Designing a nanobody against a halobacterial output domain

The surface this nanobody covers is mostly helical, a patch of aliphatic side chains bordered by charged ones, most of them acidic. It belongs to a halobacterial output domain-containing protein from Halococcus. All structures and effects described here are computed by a structural model, so they are plausible predictions that no experiment has checked.

The target sequence, possibly one domain of the protein: MSTTESLTNRERVENALAALLETDENGNSYRYFRASDLNDIDPEVSGAIAGSHLPTIEEESPLSNGLVVDRYTDTDCGPTLWTVRREQ

The starting nanobody: QVQLVESGGGLVQPGGSLRLSCAASGFTFSNYLLNWYRQVPGQGLEWVTSIALKGIPFYADSVKGRFTVSRDNPKSTVSLQMNSLKPEDTGVYYCMAHRVPDYGDRHWGQGTQVTVSS

Here is the predicted structure of the unmutated complex.
């Protein structure tokens, strides 16, 4: 066991997604977001870090903690817009 | 009218512990992401930790495993338990609150001094 632990970038992205759902003021149980929005929550998650993990998170959804990430836009141009929700 | 007030700073030996607290008023505390930053002498502000609206915590690598952030929404307080303190943890600690997305309306406390003397 090492004397220092840190979260992997994947784990940081997942935690930021869970926190993003906490900010849903309208009670819709889901949020639209872009990868860069996660940096507002965890300053160590750049848009590039988030963007590199989101496609795999989408493929693996629902995650073990019940999170579901989907791609909202289906265009080949422009920034990807994602949704996150809880499975329930 | 918005106010954040830190407390609990002080002088402590390396390896010691302190618990900081930040009391908030003038805004709906439960709608804000709460943060701790520190100002190390001669350097800019360094992010230390954040805690999301319902308690998901985020830590800088330099404090992970030693610091624990918590919040009490009914009491409008955020706390930082600092264990295994090191001289490099010395600085002025500020709490800060913002909404997500961050539209630039950040609320800052006045800071509390933490000194870890070897």
């Amino acid at each position: 066991m090492s004397t220092t632990e840190s979260l992997t970038n994947r784990e940081r992205v997942e935690n930021a997604l869970a926190a993003l759902l906490e900010t849903d003021e309208n009670g819709n149980s889901y949020r639209y977001f872009r990868a860069s929005d996660l940096n507002d929550i965890d300053p160590e998650v750049s848009g590039a870090i988030a963007g590199s993990h989101l496609p795999t998170i989408e493929e693996e959804s629902p995650l073990s903690n019940g999170l579901v990430v989907d791609r909202y836009t289906d265009t080949d141009c422009g920034p990807t817009l994602w949704t996150v929700r809880r499975e329930q | 009218q918005v106010q954040l007030v830190e407390s609990g700073g002080g002088l402590v030996q390396p390896g010691g512990s302190l618990r900081l607290s930040c009391a908030a008023s003038g805004f709906t505390f439960s709608n804000y992401l709460l943060n701790w930053y520190r100002q190390v002498p001669g350097q800019g502000l360094e992010w230390v930790t954040s805690i999301a609206l319902k308690g998901i915590p985020f830590y800088a690598d330099s404090v992970k495993g030693r610091f624990t952030v918590s919040r009490d929404n009914p009491k409008s307080t955020v706390s930082l338990q600092m264990n295994s303190l090191k001289p490099e943890d010395t600085g002025v600690y500020y709490c800060m609150a913002h909404r997500v997305p961050d539209y630039g309306d950040r609320h800052w406390g006045q800071g509390t001094q933490v000194t870890v003397s070897s």

Residues are numbered sequentially along each chain, not by an antibody scheme. Every replacement is in the binder, and each mutant is made from and compared with the parent, the best design so far.

What happens when G55N in CDR2 joins R99Y and D102G in CDR3? The combination is predicted to impair binding and is dropped. In the parent, Gly55 grazes target Glu22, Arg99 forms a salt bridge with target Glu25, and Asp102 has a backbone hydrogen bond to target Asp40. Tyrosine cannot keep that salt bridge, but the mutant has no reliable placement, and no single replacement can be blamed.

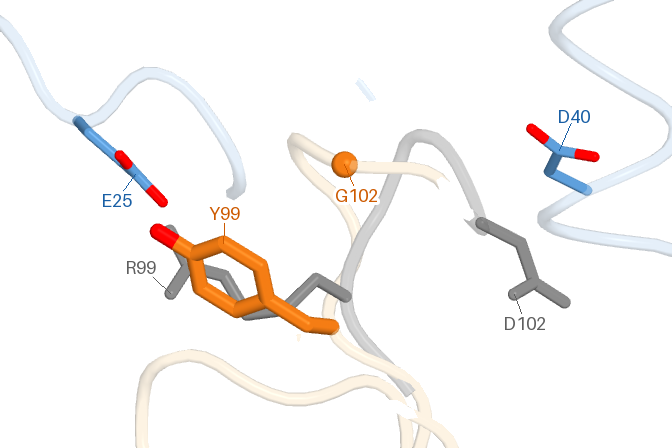
D102G and R99Y overlaid on the parent's pose, with old side chains gray, new ones orange, and target Glu25 and Asp40 blue. Throughout, dashed lines are the polar contacts of just the one model drawn; some don't hold up in repeat predictions, and the text doesn't count them.

How do S50N and L53P in CDR2 fare with L101 introduced by P101L in CDR3? They are computed to be favorable, and this mutant becomes the parent. Binder Ser50 hardly reaches target Ile41, whereas the longer Asn50 hydrogen-bonds to its backbone. Binder Pro53 still rests against target Glu22 and Thr23, though without leucine's backbone hydrogen bond. Binder Leu101 meets target Asp37 and gains a backbone hydrogen bond to target Asp40, as binder Asp102 loses its own.

Elsewhere, binder Asn31 and Lys64 reach target Glu25 and Ser6 respectively, and binder Arg106 forms a salt bridge with target Asp40. A closer fit around target Asp40 and Ile41 may explain the shared gain.

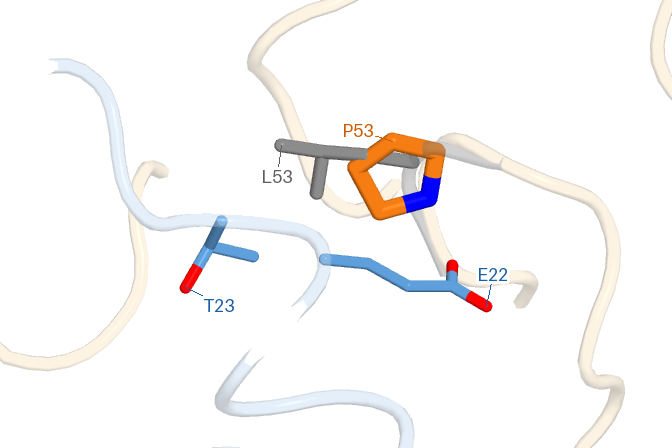
L53P beside target Glu22 and Thr23.

What does Y103K do alone in CDR3? By the model, the mutant is less likely to bind, so the parent stays. Binder Tyr103 brushes target Asp37 and Asp40. Lysine might seem suited to these acids, but here it finds no lasting partner, and binder Arg99 loses its packing against target Glu25.

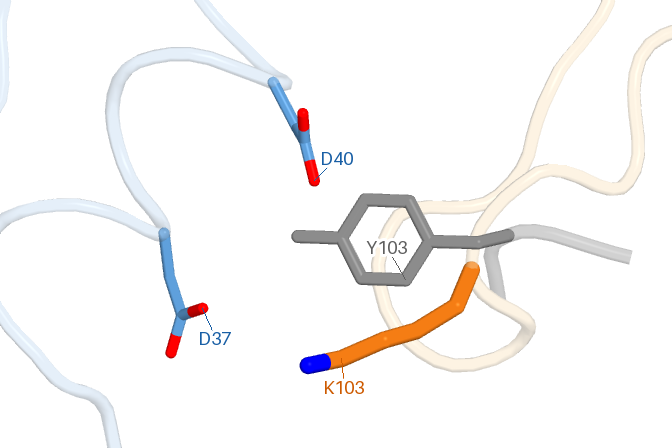
Y103K with target Asp37 and Asp40.

What is the effect of F58W in CDR2? It is predicted to impair binding severely and is discarded. Binder Phe58 nestles among target Asn15, Ala16, Ala19, Ile41 and Asp42, bridging both helical stretches of the site. With tryptophan, no dependable complex emerges, suggesting that the larger ring does not fit.

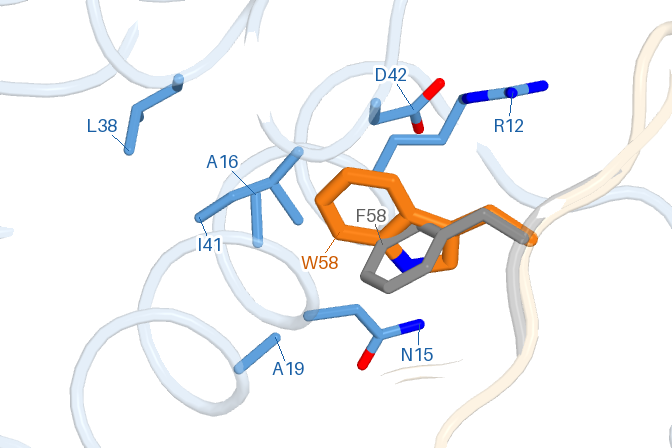
F58W on the parent's pose, amid target residues including Asn15, Ala19 and Ile41.

How does L33R in CDR1 combine with V100F and Y103T in CDR3? The set is computed to be highly unfavorable and is not kept. In the parent, Leu33 and Val100 both lie against target Ile41, with the valine also touching target Leu20 and Thr23, while binder Tyr103 is peripheral. The mutant's position is uncertain, but adding charge and bulk over this hydrophobic patch is a plausible cause.

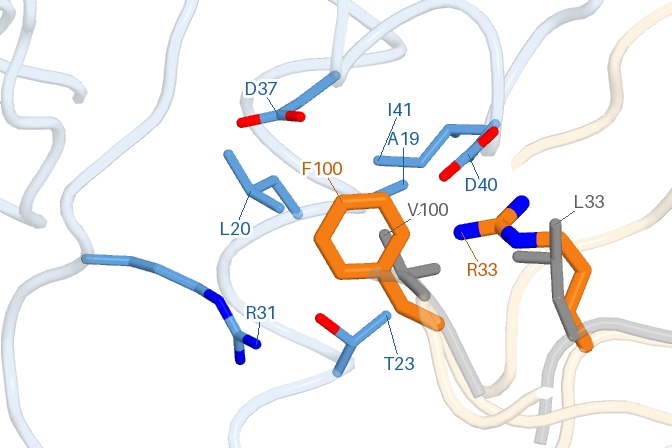
V100F and L33R near target residues including Leu20, Thr23 and Ile41.

What about L33F in CDR1 with R99K and Y103K in CDR3? This mutant is predicted to improve binding and takes over as parent. Binder Phe33 keeps leucine's contact with target Ile41 and spreads its broader face onto target Ala19 and Thr23. Binder Lys99 gives up the salt bridge to target Glu25, while Lys103 makes one with target Asp40. Binder Gly55 gains a backbone hydrogen bond to target Glu22, and binder Asn31 and Lys64 lose their packing. Since Y103K alone is unfavorable, either its value depends on its neighbors or the other replacements outweigh it.

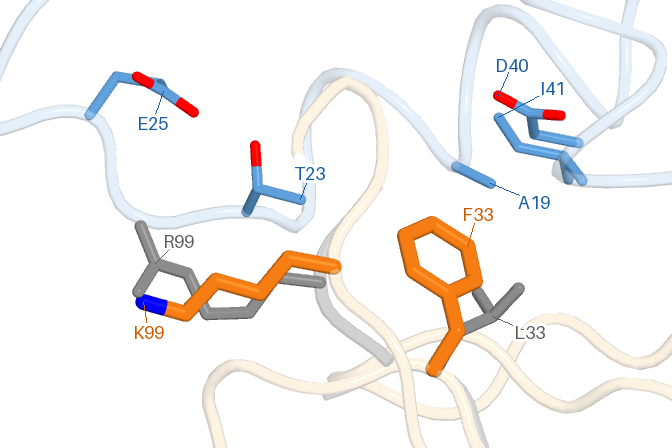
L33F and R99K with target Ala19, Thr23, Glu25, Asp40 and Ile41.

How does G104L in CDR3 turn out? It is computed to be unfavorable, and glycine stays. Neither residue holds a contact with the target, so the contacts offer no explanation. The loop may need glycine's flexibility.

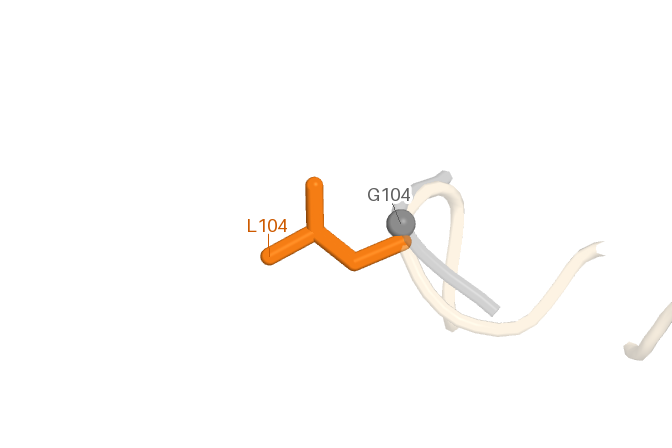
G104L, with no target residue near enough to draw.

What follows from N31K in CDR1 plus A52Y and Y59D in CDR2? The model finds this mutant much less likely to bind, and it is set aside. Binder Ala52 sits against target Ala19 and Glu22, whereas binder Asn31 and Tyr59 only skim the surface. Crowding by tyrosine in alanine's small space is a reasonable guess, with no trustworthy complex to confirm it.

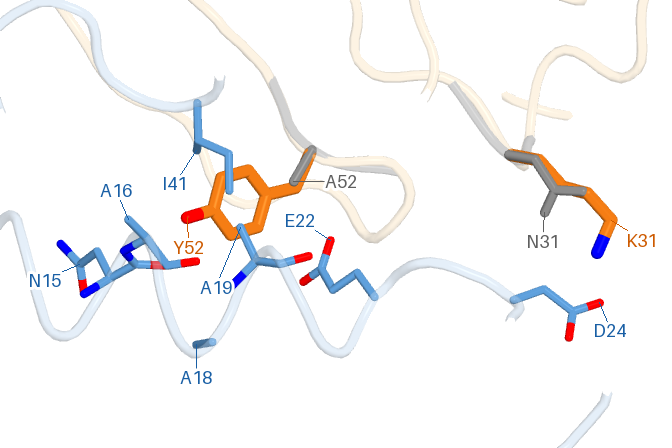
A52Y and N31K on the parent's pose, near target residues including Ala19, Glu22 and Asp24.

What do F33I, N50S and R106D, one in each CDR, do together? They are predicted to impair binding greatly, leaving the parent in place. They remove the ring covering target Ala19, Thr23 and Ile41, shorten the side chain that bonds to the target Ile41 backbone, and put an acid near target Asp40. Any of these could contribute, and the model cannot place the mutant with confidence.

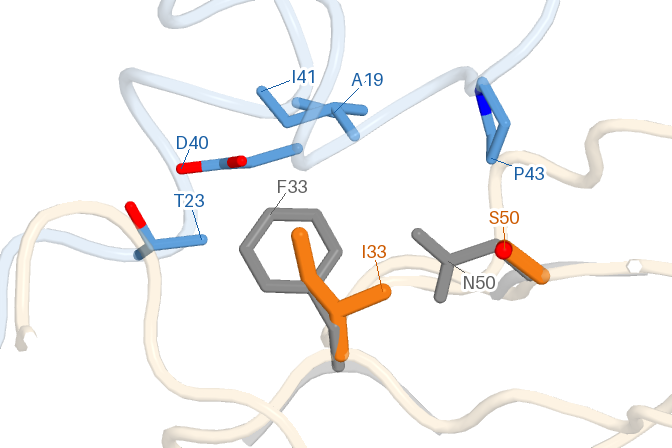
F33I and N50S with target Ala19, Thr23, Asp40, Ile41 and Pro43.

How does the design respond to N31Q, G55A and L101P, again spread across the CDRs? The result is computed to be very unfavorable and is rejected. In the parent, Asn31 grazes target Asp24, Gly55 has a backbone hydrogen bond to target Glu22, and Leu101 leans on target Asp37. Alanine and proline both restrict the backbone and might reshape the loops, although the mutant's arrangement is unresolved and the starting design accommodates Pro101.

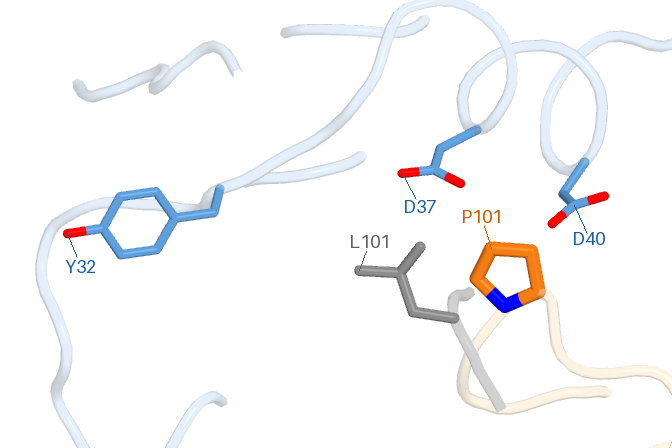
L101P on the parent's pose, with target Tyr32, Asp37 and Asp40.

What comes of N50E and Y59M in CDR2 with V100N in CDR3? By the model, binding is far less likely, so none is retained. Binder Asn50 bonds to the backbone of target Ile41, binder Val100 covers target Leu20 and Ile41, and binder Tyr59 is marginal. No clear binding mode remains. An acid beside the target backbone and a polar amide against hydrophobic side chains could both be costly.

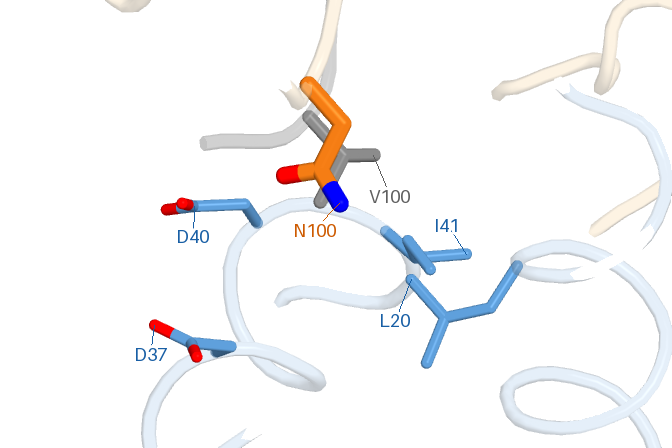
V100N on the parent's pose, with target Leu20, Asp37, Asp40 and Ile41.

What does L101Q do in CDR3? It is predicted to impair binding, and leucine stays. Binder Gln101 keeps the packing against target Asp37 and adds hydrogen bonds to that residue and to the backbone of target Tyr32. Binder Asp61 also gains contact with target Glu44. These gains do not explain the outcome, though the new bonds may fail to repay the cost of stripping water from the amide.

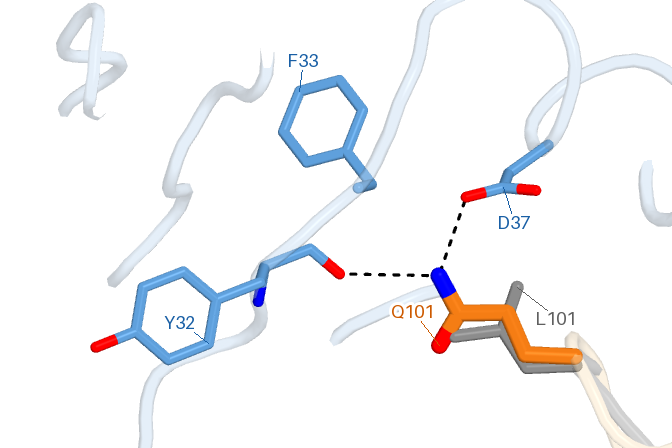
L101Q beside the target's Tyr32, Phe33 and Asp37.

How does F33L in CDR1 fare with K54Y and F58Q in CDR2? The mutant is computed to be strongly unfavorable and is dropped. The parent's Phe33 and Phe58 both cover target Ala19 and Ile41, while its Lys54 holds target Glu22 through packing and a backbone hydrogen bond. The mutant has no convincing placement, possibly because both rings are gone, though K54Y may contribute too.

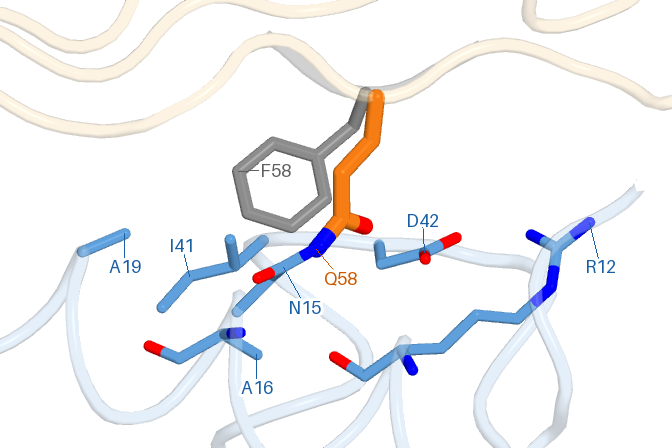
F58Q on the parent's pose, among target residues including Asn15, Ala19 and Ile41.

And F58L alone, in CDR2? It is predicted to impair binding sharply, so phenylalanine remains. Leucine is also hydrophobic, yet the model no longer settles on a complex. Taken with F58W, this suggests that the space between target Asn15, Ala16, Ala19, Ile41 and Asp42 suits the particular size and flat shape of a phenyl ring.

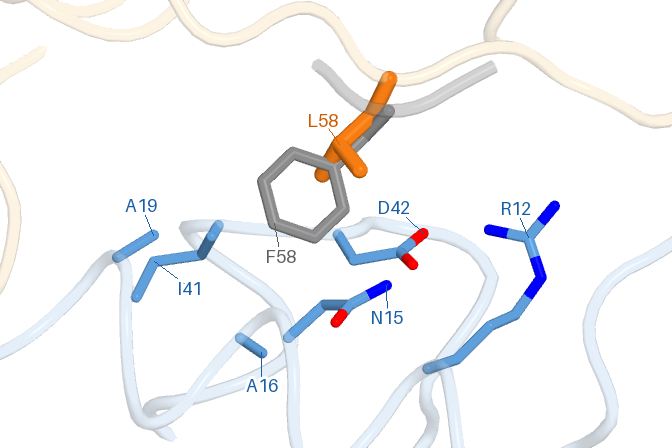
F58L with target Arg12, Asn15, Ala16, Ala19, Ile41 and Asp42.

What is the effect of Y59I, next door in CDR2? By the model, this mutant is more likely to bind, and it becomes the parent. Binder Tyr59 lightly touches target Arg12 and Glu44, and isoleucine brushes only the latter. Binder Asp61 now rests against target Glu44, while binder Phe33 loses target Thr23. These small shifts do not clearly explain the gain. A beta-branched residue might steady the strand carrying binder Phe58.

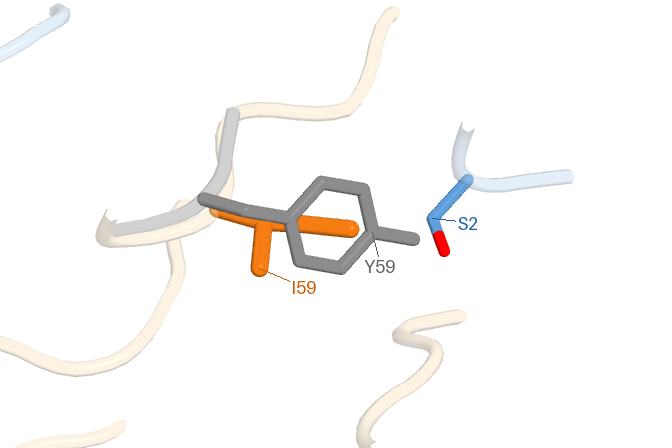
Y59I with target Ser2.

What happens with P53N, I56T and I59Q, all in CDR2? They are computed to be highly unfavorable and are not carried forward. In the parent, Pro53 meets target Glu22 and Thr23, Ile56 lies across target Ala18, Ala19 and Glu22, and Ile59 is at the rim. Making them all polar probably erodes the nonpolar face offered to the helix, though the mutant cannot be reliably positioned.

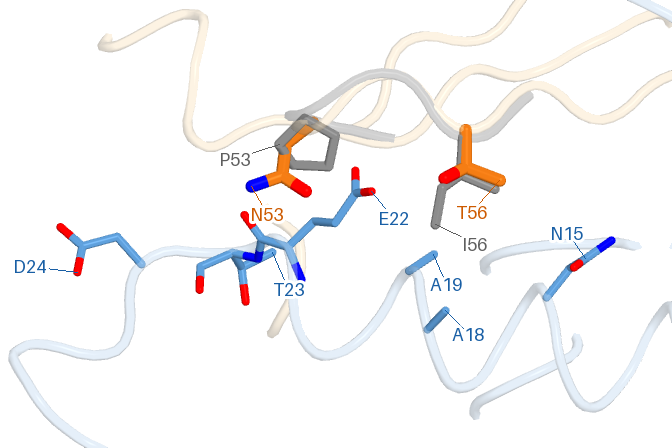
I56T and P53N on the parent's pose, near target residues including Ala18, Ala19, Glu22 and Thr23.

How do A52P and G55S in CDR2 combine with K103G in CDR3? They are predicted to impair binding heavily, and the parent stands. Binder Pro52 keeps contact with target Ala19, Ser55 adds a hydrogen bond to target Glu22, and Val100 reaches target Thr23. However, binder Gly103 loses the salt bridge to target Asp40, Ile56 leaves target Ala18 and Ala19, and Pro53 leaves target Thr23. The lost packing and charge pairing appear to outweigh the additions.

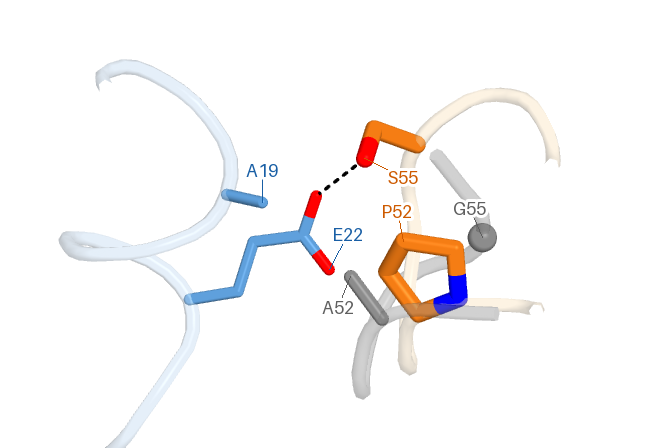
A52P and G55S beside target Ala19 and Glu22.

What results from F33L, P53L and K103G, one in each CDR? The model rates this mutant less likely to bind, and it is not adopted. Binder Leu33 loses target Ala19 and scarcely reaches target Ile41, while binder Gly103 lets go of target Asp40. Binder Leu53 gains a backbone hydrogen bond to target Glu22 as Gly55 loses one. Binder His98 now hydrogen-bonds to target Asp40 and Lys99 pairs with target Glu25, but binder Val100 and Asp61 lose their packing against target Leu20 and Glu44 respectively. Again, new polar contacts seem not to cover the losses.

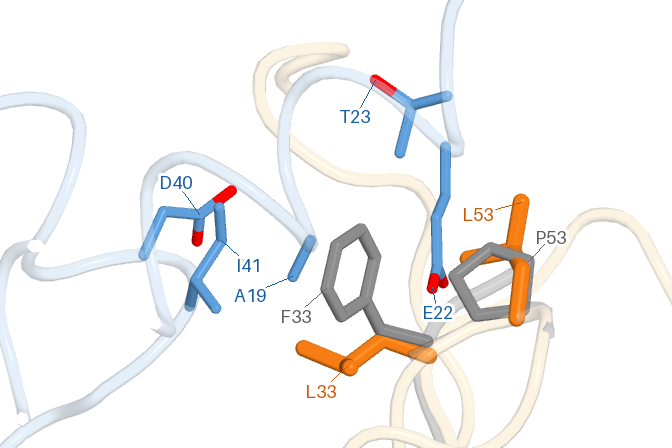
P53L and F33L with target Ala19, Glu22, Thr23, Asp40 and Ile41.

The best design overall is the Y59I mutant, which also carries L33F, S50N, L53P, R99K, P101L and Y103K. By the model, it is far more likely to bind than the starting nanobody, and its interface is predicted with confidence.

Its sequence: QVQLVESGGGLVQPGGSLRLSCAASGFTFSNYFLNWYRQVPGQGLEWVTNIAPKGIPFIADSVKGRFTVSRDNPKSTVSLQMNSLKPEDTGVYYCMAHKVLDKGDRHWGQGTQVTVSS

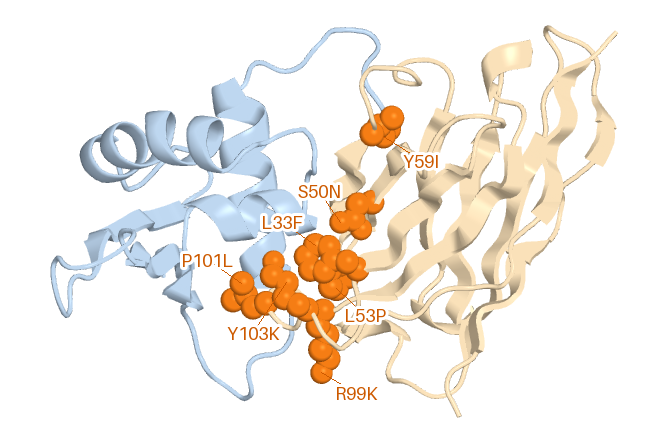
The final complex, with the target pale blue, the binder pale orange, and side chains that differ from the start as orange spheres.

The predictions favor a closely fitted hydrophobic cover over target Ala19 and Ile41. Binder Phe58 has the clearest support, since both tryptophan and leucine are very unfavorable there. Around it, on the weaker evidence of combined replacements, they favor a binder with an aromatic Phe33, small Ala52 and Gly55, nonpolar Pro53, Ile56 and Val100, and a neutral Asn50 that bonds to the target backbone.

At the rim, the favored binder holds target Glu22 through backbone hydrogen bonds from Lys54 and Gly55, pairs Lys103 and Arg106 with target Asp40, and pairs framework Asp61 with target Arg12. Its framework Trp47, never varied, rests on target Pro43 and Glu44. Single replacements favor isoleucine over tyrosine at binder position 59, leucine over glutamine at 101, and glycine over leucine at 104. The predictions argue against putting charge or excess bulk into the hydrophobic center, trading packing for extra hydrogen bonds, or assuming that a lysine helps simply because acids are nearby.